Editing a nanobody against a Mucilaginibacter DUF7674 family protein

The target, a DUF7674 family protein from Mucilaginibacter, possibly one domain of it: MDEENFISQLIGEFPEIKDDILDEDNLGLISLQIISFKVFTQKAIDAEDLKLVKRCFLFVDRVFDAVSPSTNNSLVISYLVKLVFKENCQAINLLSFKLSKVIVEYNQAFYVGSENNKLNRFIRNFDLDQS

The starting nanobody: DVQLVESGGGLVQPGGSLRLSCAASGRTSSKSVTGWFRQAPGKAREFVVAITTDGDTDDAVSLEGRFTISRDNAKNTVYLQINSLRPEDTAVYYCASLNLYLYGSHNDWAITVYWGQGTLVTVSS

The two are predicted to dock like this:
């Protein structure tokens, strides 16, 4: 999935932010377009709009492994790790195991030097904790 | 803390089937991967199969699809169906769970691994 297709799917799923995504200042700048989506998601989290939060997280889950490496990196550094959840926030429970693991691995990347986040999470997670 | 209790092991003839259960109790996470490892006498513990809370599964290639994992979220229980049992499947089967905990902000994550005590499967004529 190239960046043009990703943006098309994003505005198709969330037409309410189409003008922000397609703003002249953001065109051709995938990270800025993703930041607009992050802001939209964060507002839904802060408002406890759990239906909208779930739609946002399901969209990211669907595209995460299909987008280009550049878009994938932007989804990690400009979206996933930038989300803020208040104490006892229910929205955190809507985040999948897959996406939660991405956040955990990013936050701990400076501790693990050689293994990448592309390891099969089922096997490598257990292997890393072998006694 | 989470406790994992395996059950369903026993003696079975070659070609038979068994269903192992792993019941989780205590402070379980909504974000975990739970799976099975086995250890035959004198051998290293080896990965068998795992399932995430998303329902994604992964299995060891050498098991030829004879091992099927499933999850019952209402019971916090993971099942291992073992078909076409062979003498080389004789081992102690351990349930294990890797749990992700988020405490407040996204920077307060914890990773915790729990192991069960094991259940013996013996495949013998």
């Amino acid at each position: 999935m190239d960046e043009e297709n990703f943006i098309s799917q994003l505005i198709g799923e969330f037409p309410e932010i189409k003008d922000d995504i397609l703003d002249e200042d953001n065109l051709g700048l995938i990270s800025l377009q993703i930041i607009s989506f992050k802001v939209f998601t964060q507002k839904a989290i802060d408002a406890e709009d759990l239906k909208l939060v779930k739609r946002c997280f399901l969209f990211v889950d669907r595209v995460f492994d299909a987008v280009s490496p550049s878009t994938n990196n932007s989804l990690v550094i400009s979206y996933l790790v930038k989300l803020v959840f208040k104490e006892n926030c229910q929205a955190i429970n809507l985040l999948s195991f897959k996406l939660s693991k991405v956040i955990v691995e990013y936050n701990q990347a400076f501790y693990v030097g050689s293994e990448n986040n592309k390891l099969n999470r089922f096997i490598r997670n257990f292997d890393l904790d072998q006694s | 803390d989470v406790q994992l209790v395996e059950s369903g092991g026993g003696l079975v003839q070659p070609g038979g089937s068994l269903r192992l259960s792993c019941a989780a109790s205590g402070r379980t996470s909504s974000k975990s991967v739970t799976g099975w490892f086995r250890q035959a006498p004198g051998k290293a513990r080896e990965f068998v199969v795992a399932i995430t809370t998303d329902g994604d599964t992964d299995d060891a290639v050498s098991l030829e699809g004879r091992f099927t994992i499933s999850r019952d979220n209402a019971k916090n229980t993971v099942y291992l169906q073992i078909n076409s049992l062979r003498p080389e499947d004789t081992a102690v089967y351990y349930c294990a769970s890797l749990n992700l905990y988020l405490y407040g902000s996204h920077n307060d994550w914890a990773i915790t691994v729990y192991w069960g005590q094991g259940t013996l499967v013996t495949v013998s004529s």

The site was a largely helical face of the target, including Ile92, Phe97, Val104 and Phe126, with a loop around Phe85 beside it. All three of the nanobody's CDR loops touched it. Numbering runs sequentially along each chain, without an antibody scheme. Every structure and outcome here was computed by structure prediction, and none was measured in an experiment.

The first variant had asparagine in place of both Lys31 in CDR1 and Leu98 in CDR3, and its predicted binding was weaker. Lys31 had hydrogen-bonded to the backbone of target Ile92 and rested against Leu95 and Ser100, while Leu98 had no consistent contact. The shorter asparagine may have lacked lysine's reach, but the variant could not be placed reliably, and neither edit was tested alone.

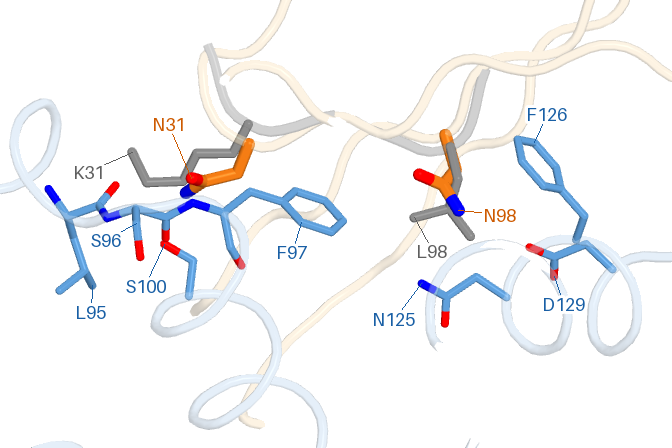
Asparagine in place of Lys31 and Leu98, overlaid on the earlier pose near target Leu95, Ser100 and Phe126, with old side chains gray, new ones orange and target residues blue. These views use one predicted model apiece and draw its polar contacts as dashes; only those that persist from model to model count as bonds in the text.

Arginine in place of Ser30, in CDR1, was predicted to be harmful. The serine had only grazed target Asn93. With arginine the model found no dependable arrangement, so the contacts offered no explanation.

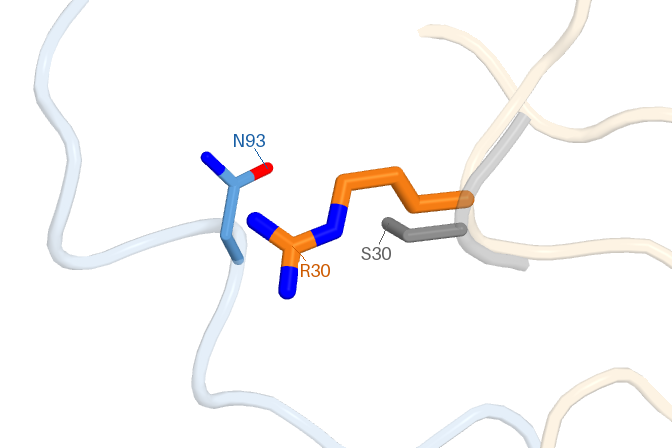
Arginine in place of Ser30, beside target Asn93.

The next variant combined arginine in place of Ser30 with tyrosine in place of Leu102 in CDR3, and was expected to be a stronger binder. Arg30 now lay against target Asn93. Tyr102 kept leucine's contacts with target Phe85 and Ile92 and added a hydrogen bond to the Phe85 backbone, while the backbone of binder Gly104 and Ser105 bonded to target Glu87. Since arginine alone had fared worse, tyrosine apparently made the difference, perhaps by combining a greasy ring with a polar tip. Both edits entered the running best.

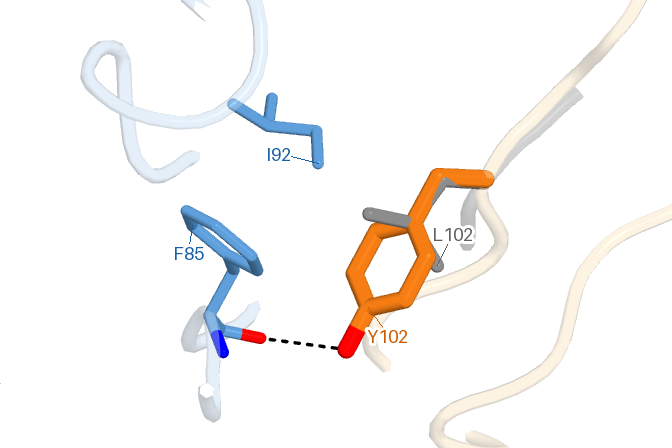
Tyrosine in place of Leu102, with target Phe85 and Ile92.

With glycine in place of Val33, in CDR1, predicted binding was weaker. Valine had sat among the target's Phe97, Phe122 and Phe126, whereas glycine only brushed Phe97 and Phe126. The nanobody shifted, trading contacts elsewhere. Removing the side chain probably left a gap in this aromatic cluster.

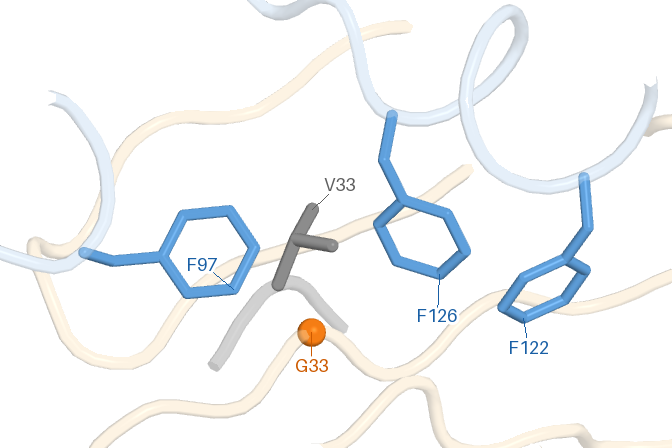
Glycine in place of Val33, among target Phe97, Phe122 and Phe126.

Tryptophan in place of Lys31 was predicted to be helpful. In the running best, lysine had touched target Ile92, Leu95, Phe97 and Ser100 and bonded to the backbone of Ile92 and Leu95. Tryptophan lay against Ile92, Phe97 and Ser100, kept the Leu95 bond and formed one to Ser100. Its broad ring, which carries a hydrogen-bond donor, likely suited this mostly nonpolar patch better than a flexible, charged chain. The edit was carried forward, although the binder's backbone bonds to target Glu87 disappeared.

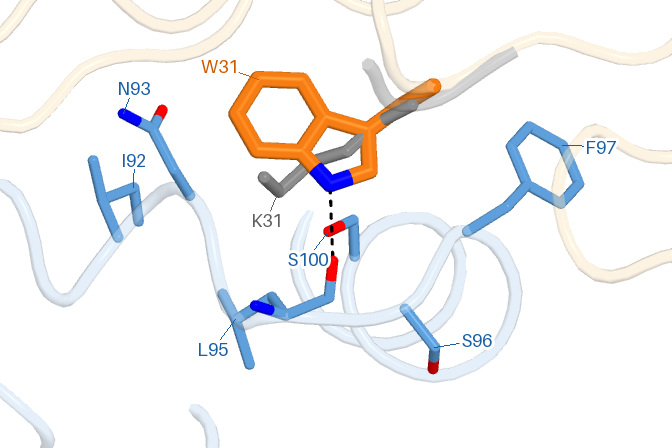
Tryptophan in place of Lys31, with target Ile92, Leu95, Phe97 and Ser100.

A variant with tyrosine in place of Ser97 and phenylalanine in place of Gly104, both in CDR3, was expected to be a much weaker binder. Ser97 had made no lasting contact, and Gly104 had just reached target Phe85 and Glu87. No trustworthy complex emerged to show which of the added rings was the trouble.

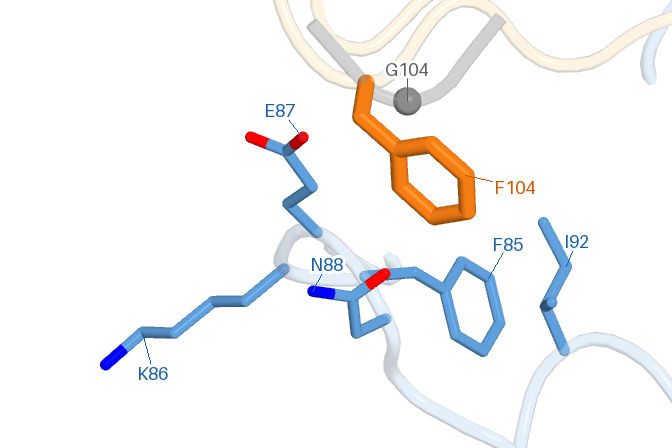
Phenylalanine in place of Gly104, near target Phe85, Lys86, Glu87, Asn88 and Ile92.

Phenylalanine in place of both Gly104 and Ile111, again in CDR3, gave stronger predicted binding. Phe104 spread across the target loop from Phe85 to Asn88 and reached Ile92. Phe111 kept isoleucine's contacts with target Val104 and Gln108 and exchanged Ile123 for Leu119. The added surface plausibly outweighed the loss of binder Tyr102's hydrogen bond, though neither edit could be credited alone. Both joined the running best. Since Phe104 fitted here, Tyr97 became the likelier problem in the previous variant.

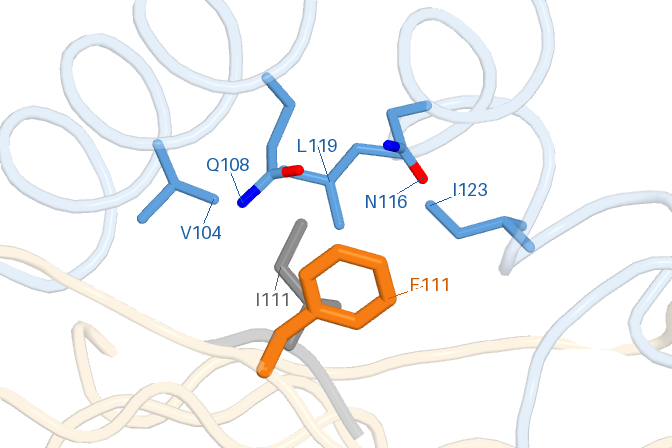
Phenylalanine in place of Ile111, with target Val104, Gln108, Leu119 and Ile123.

Glutamate in place of Thr112, in CDR3, was predicted to be harmful. Neither residue made steady contact with the target, so the interface did not explain the result. An effect on loop shape or charge was possible.

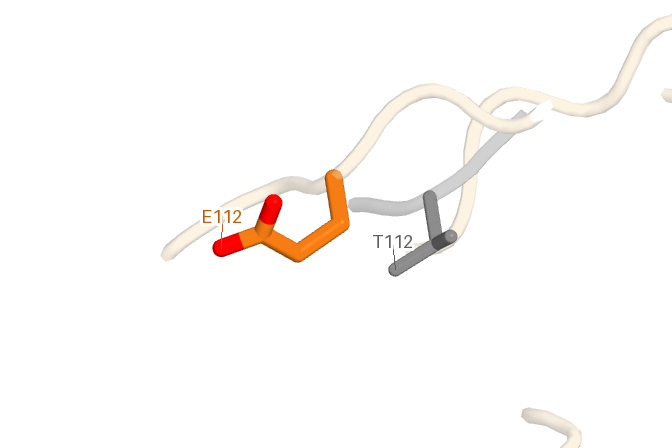
Glutamate in place of Thr112, with no target residue close enough to draw.

With lysine in place of Ala110 and glutamate in place of Phe111, predicted binding was far weaker. Ala110 had not been a regular contact, but Phe111 had covered target Val104, Gln108 and Leu119. Burying a carboxylate against valine and leucine would be costly, although the variant's placement was uncertain and the lysine may have contributed.

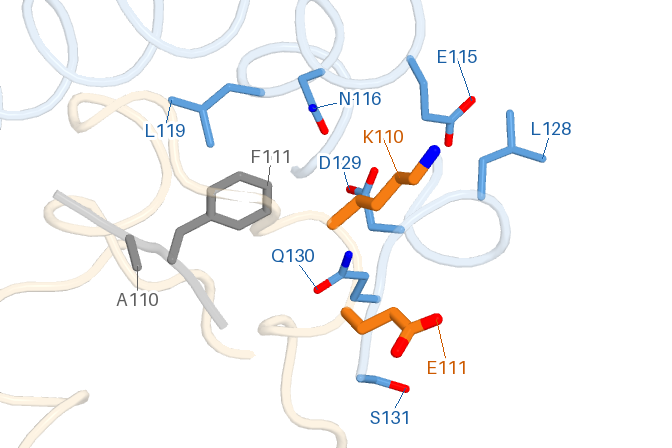
Glutamate in place of Phe111 and lysine in place of Ala110, overlaid on the earlier pose near target Glu115, Asn116 and Leu119.

Glutamate in place of Asp58 in CDR2, together with isoleucine in place of Asp108 in CDR3, was expected to make a weaker binder. Glu58 gained only glancing contact with target Phe126, Leu128 and Gln130. Asp108 had hydrogen-bonded to target Asn107, which isoleucine's side chain cannot do, and Ile108 merely skimmed Asn107 and Tyr111. Binder Tyr102 regained its hydrogen bond, but Phe104 lost target Asn88 and Phe111 lost target Gln108. The missing Asn107 bond was a plausible cause, though not an isolated one.

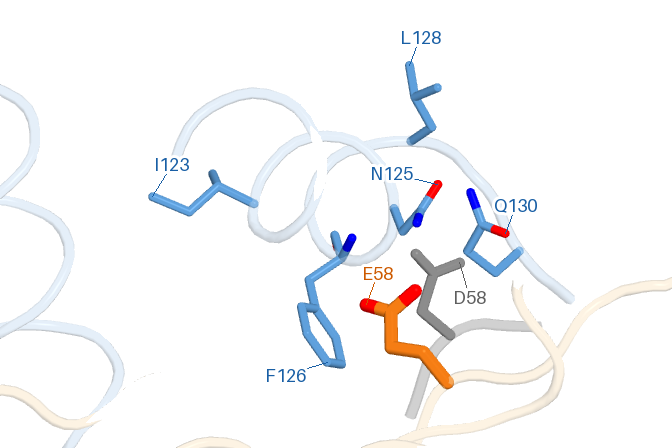
Glutamate in place of Asp58, near target Phe126, Leu128 and Gln130.

Serine in place of Ala96 and tryptophan in place of Phe111, both in CDR3, were predicted to be very harmful together. Ala96 had rested on target Phe126. The model could not settle on a pose. A hydroxyl might have been unwelcome against that ring, or tryptophan too bulky between target Val104 and Leu119.

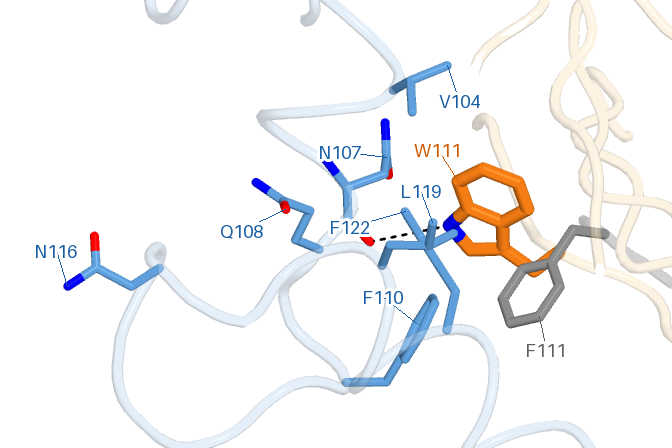
Tryptophan in place of Phe111, near target Val104, Gln108 and Leu119.

Predicted binding was much weaker with glycine in place of Ser97 and tyrosine in place of Phe111. Ser97 had lightly touched target Phe122 and Phe126, and the variant had no reliable placement. Glycine may have loosened the base of CDR3, or tyrosine's hydroxyl may have lacked a partner near target Leu119.

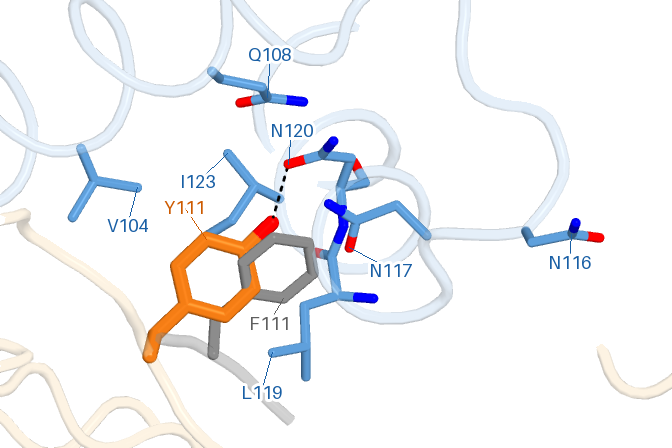
Tyrosine in place of Phe111, near target Val104, Gln108, Leu119 and Ile123.

A variant carrying isoleucine in place of binder Asn107 and serine in place of Phe111 was expected to be a far weaker binder. The asparagine had only fringed target Val84 and Phe85. Small, polar serine would presumably leave target Val104 and Leu119 uncovered, but the pose was too uncertain to confirm this or to clear the isoleucine.

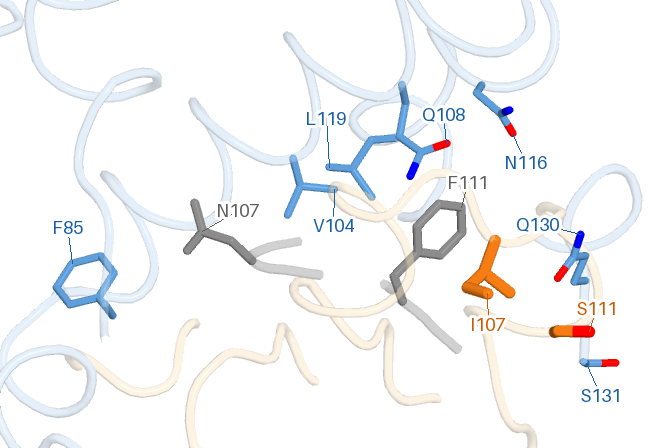
Serine in place of Phe111 and isoleucine in place of Asn107, overlaid on the earlier pose near target Phe85, Val104 and Leu119.

Leucine in place of Tyr102, with lysine in place of Asp108, was predicted to be very harmful, and no convincing complex formed. The first edit removed a ring from target Phe85 and Ile92, while the second reversed the charge on the residue bonded to target Asn107. Leucine had been tolerated in the starting design, which cast some suspicion on the lysine, but both could have mattered.

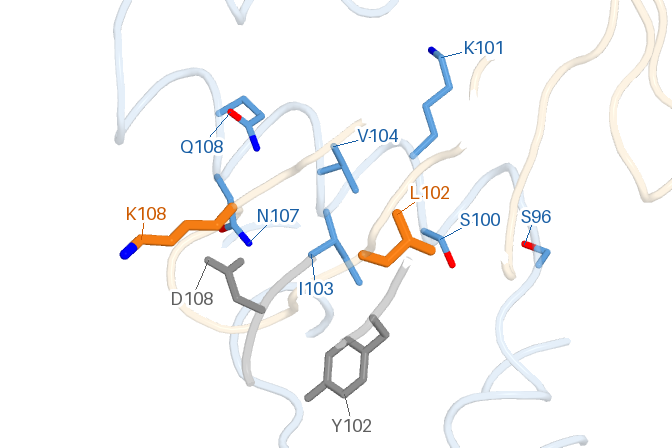
Leucine in place of Tyr102 and lysine in place of Asp108, overlaid on the earlier pose near target Ile103, Val104 and Asn107.

Tryptophan in place of Thr52, in CDR2, made predicted binding far weaker. Threonine had sat against target Phe97, whereas tryptophan met Lys101 and the nanobody moved. Some CDR3 contacts appeared, but Trp31 lost its bond to target Ser100, Val33 lost target Phe97 and Asp54 lost target Ser96. The large ring probably did not fit and displaced its neighbours.

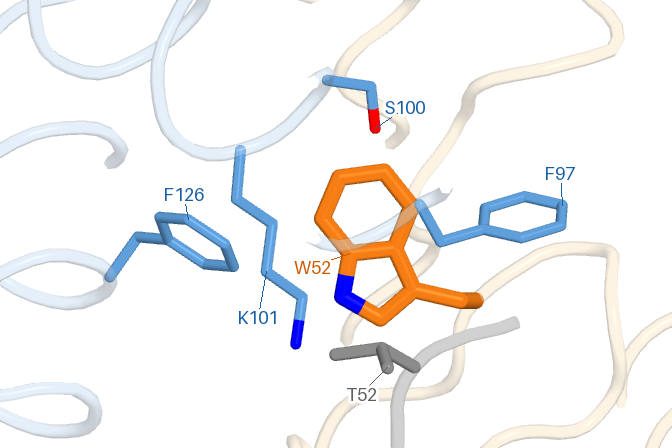
Tryptophan in place of Thr52, near target Phe97, Ser100 and Lys101.

The best design overall carried Arg30, Trp31, Tyr102, Phe104 and Phe111. It was expected to be a much stronger binder than the start, although its modelled interface was only moderately confident.

Its sequence: DVQLVESGGGLVQPGGSLRLSCAASGRTSRWSVTGWFRQAPGKAREFVVAITTDGDTDDAVSLEGRFTISRDNAKNTVYLQINSLRPEDTAVYYCASLNLYYYFSHNDWAFTVYWGQGTLVTVSS

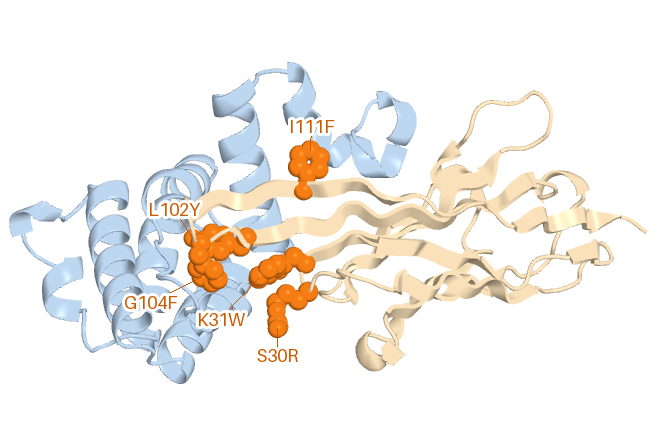
The whole final complex, with the target pale blue, the binder pale orange and side chains that differ from the start as orange spheres.

For this target, the predictions favored broad hydrophobic coverage with a few hydrogen bonds. Aromatic binder residues suited the region around target Ile92: tryptophan at 31 toward Phe97 and Ser100, and tyrosine at 102 and phenylalanine at 104 toward the Phe85 loop. Arginine at 30 met target Asn93 but had no demonstrated benefit alone. The target's helices were best served by phenylalanine at 111, beside the unedited Leu100 and Trp109, with aspartate at 108 bonding to target Asn107. Around target Phe97, the models preferred compact side chains, valine at 33 and threonine at 52, with unedited Asp54 bonding to the target backbone and framework Phe37 covering Phe122 and Phe126.

The predictions argued against emptying position 33, putting bulk at 52 or placing glutamate at 112. Replacing Ser97, Asp108 or Phe111 also fared poorly every time, even with another aromatic at 111, but those warnings were less certain because each came with a second edit.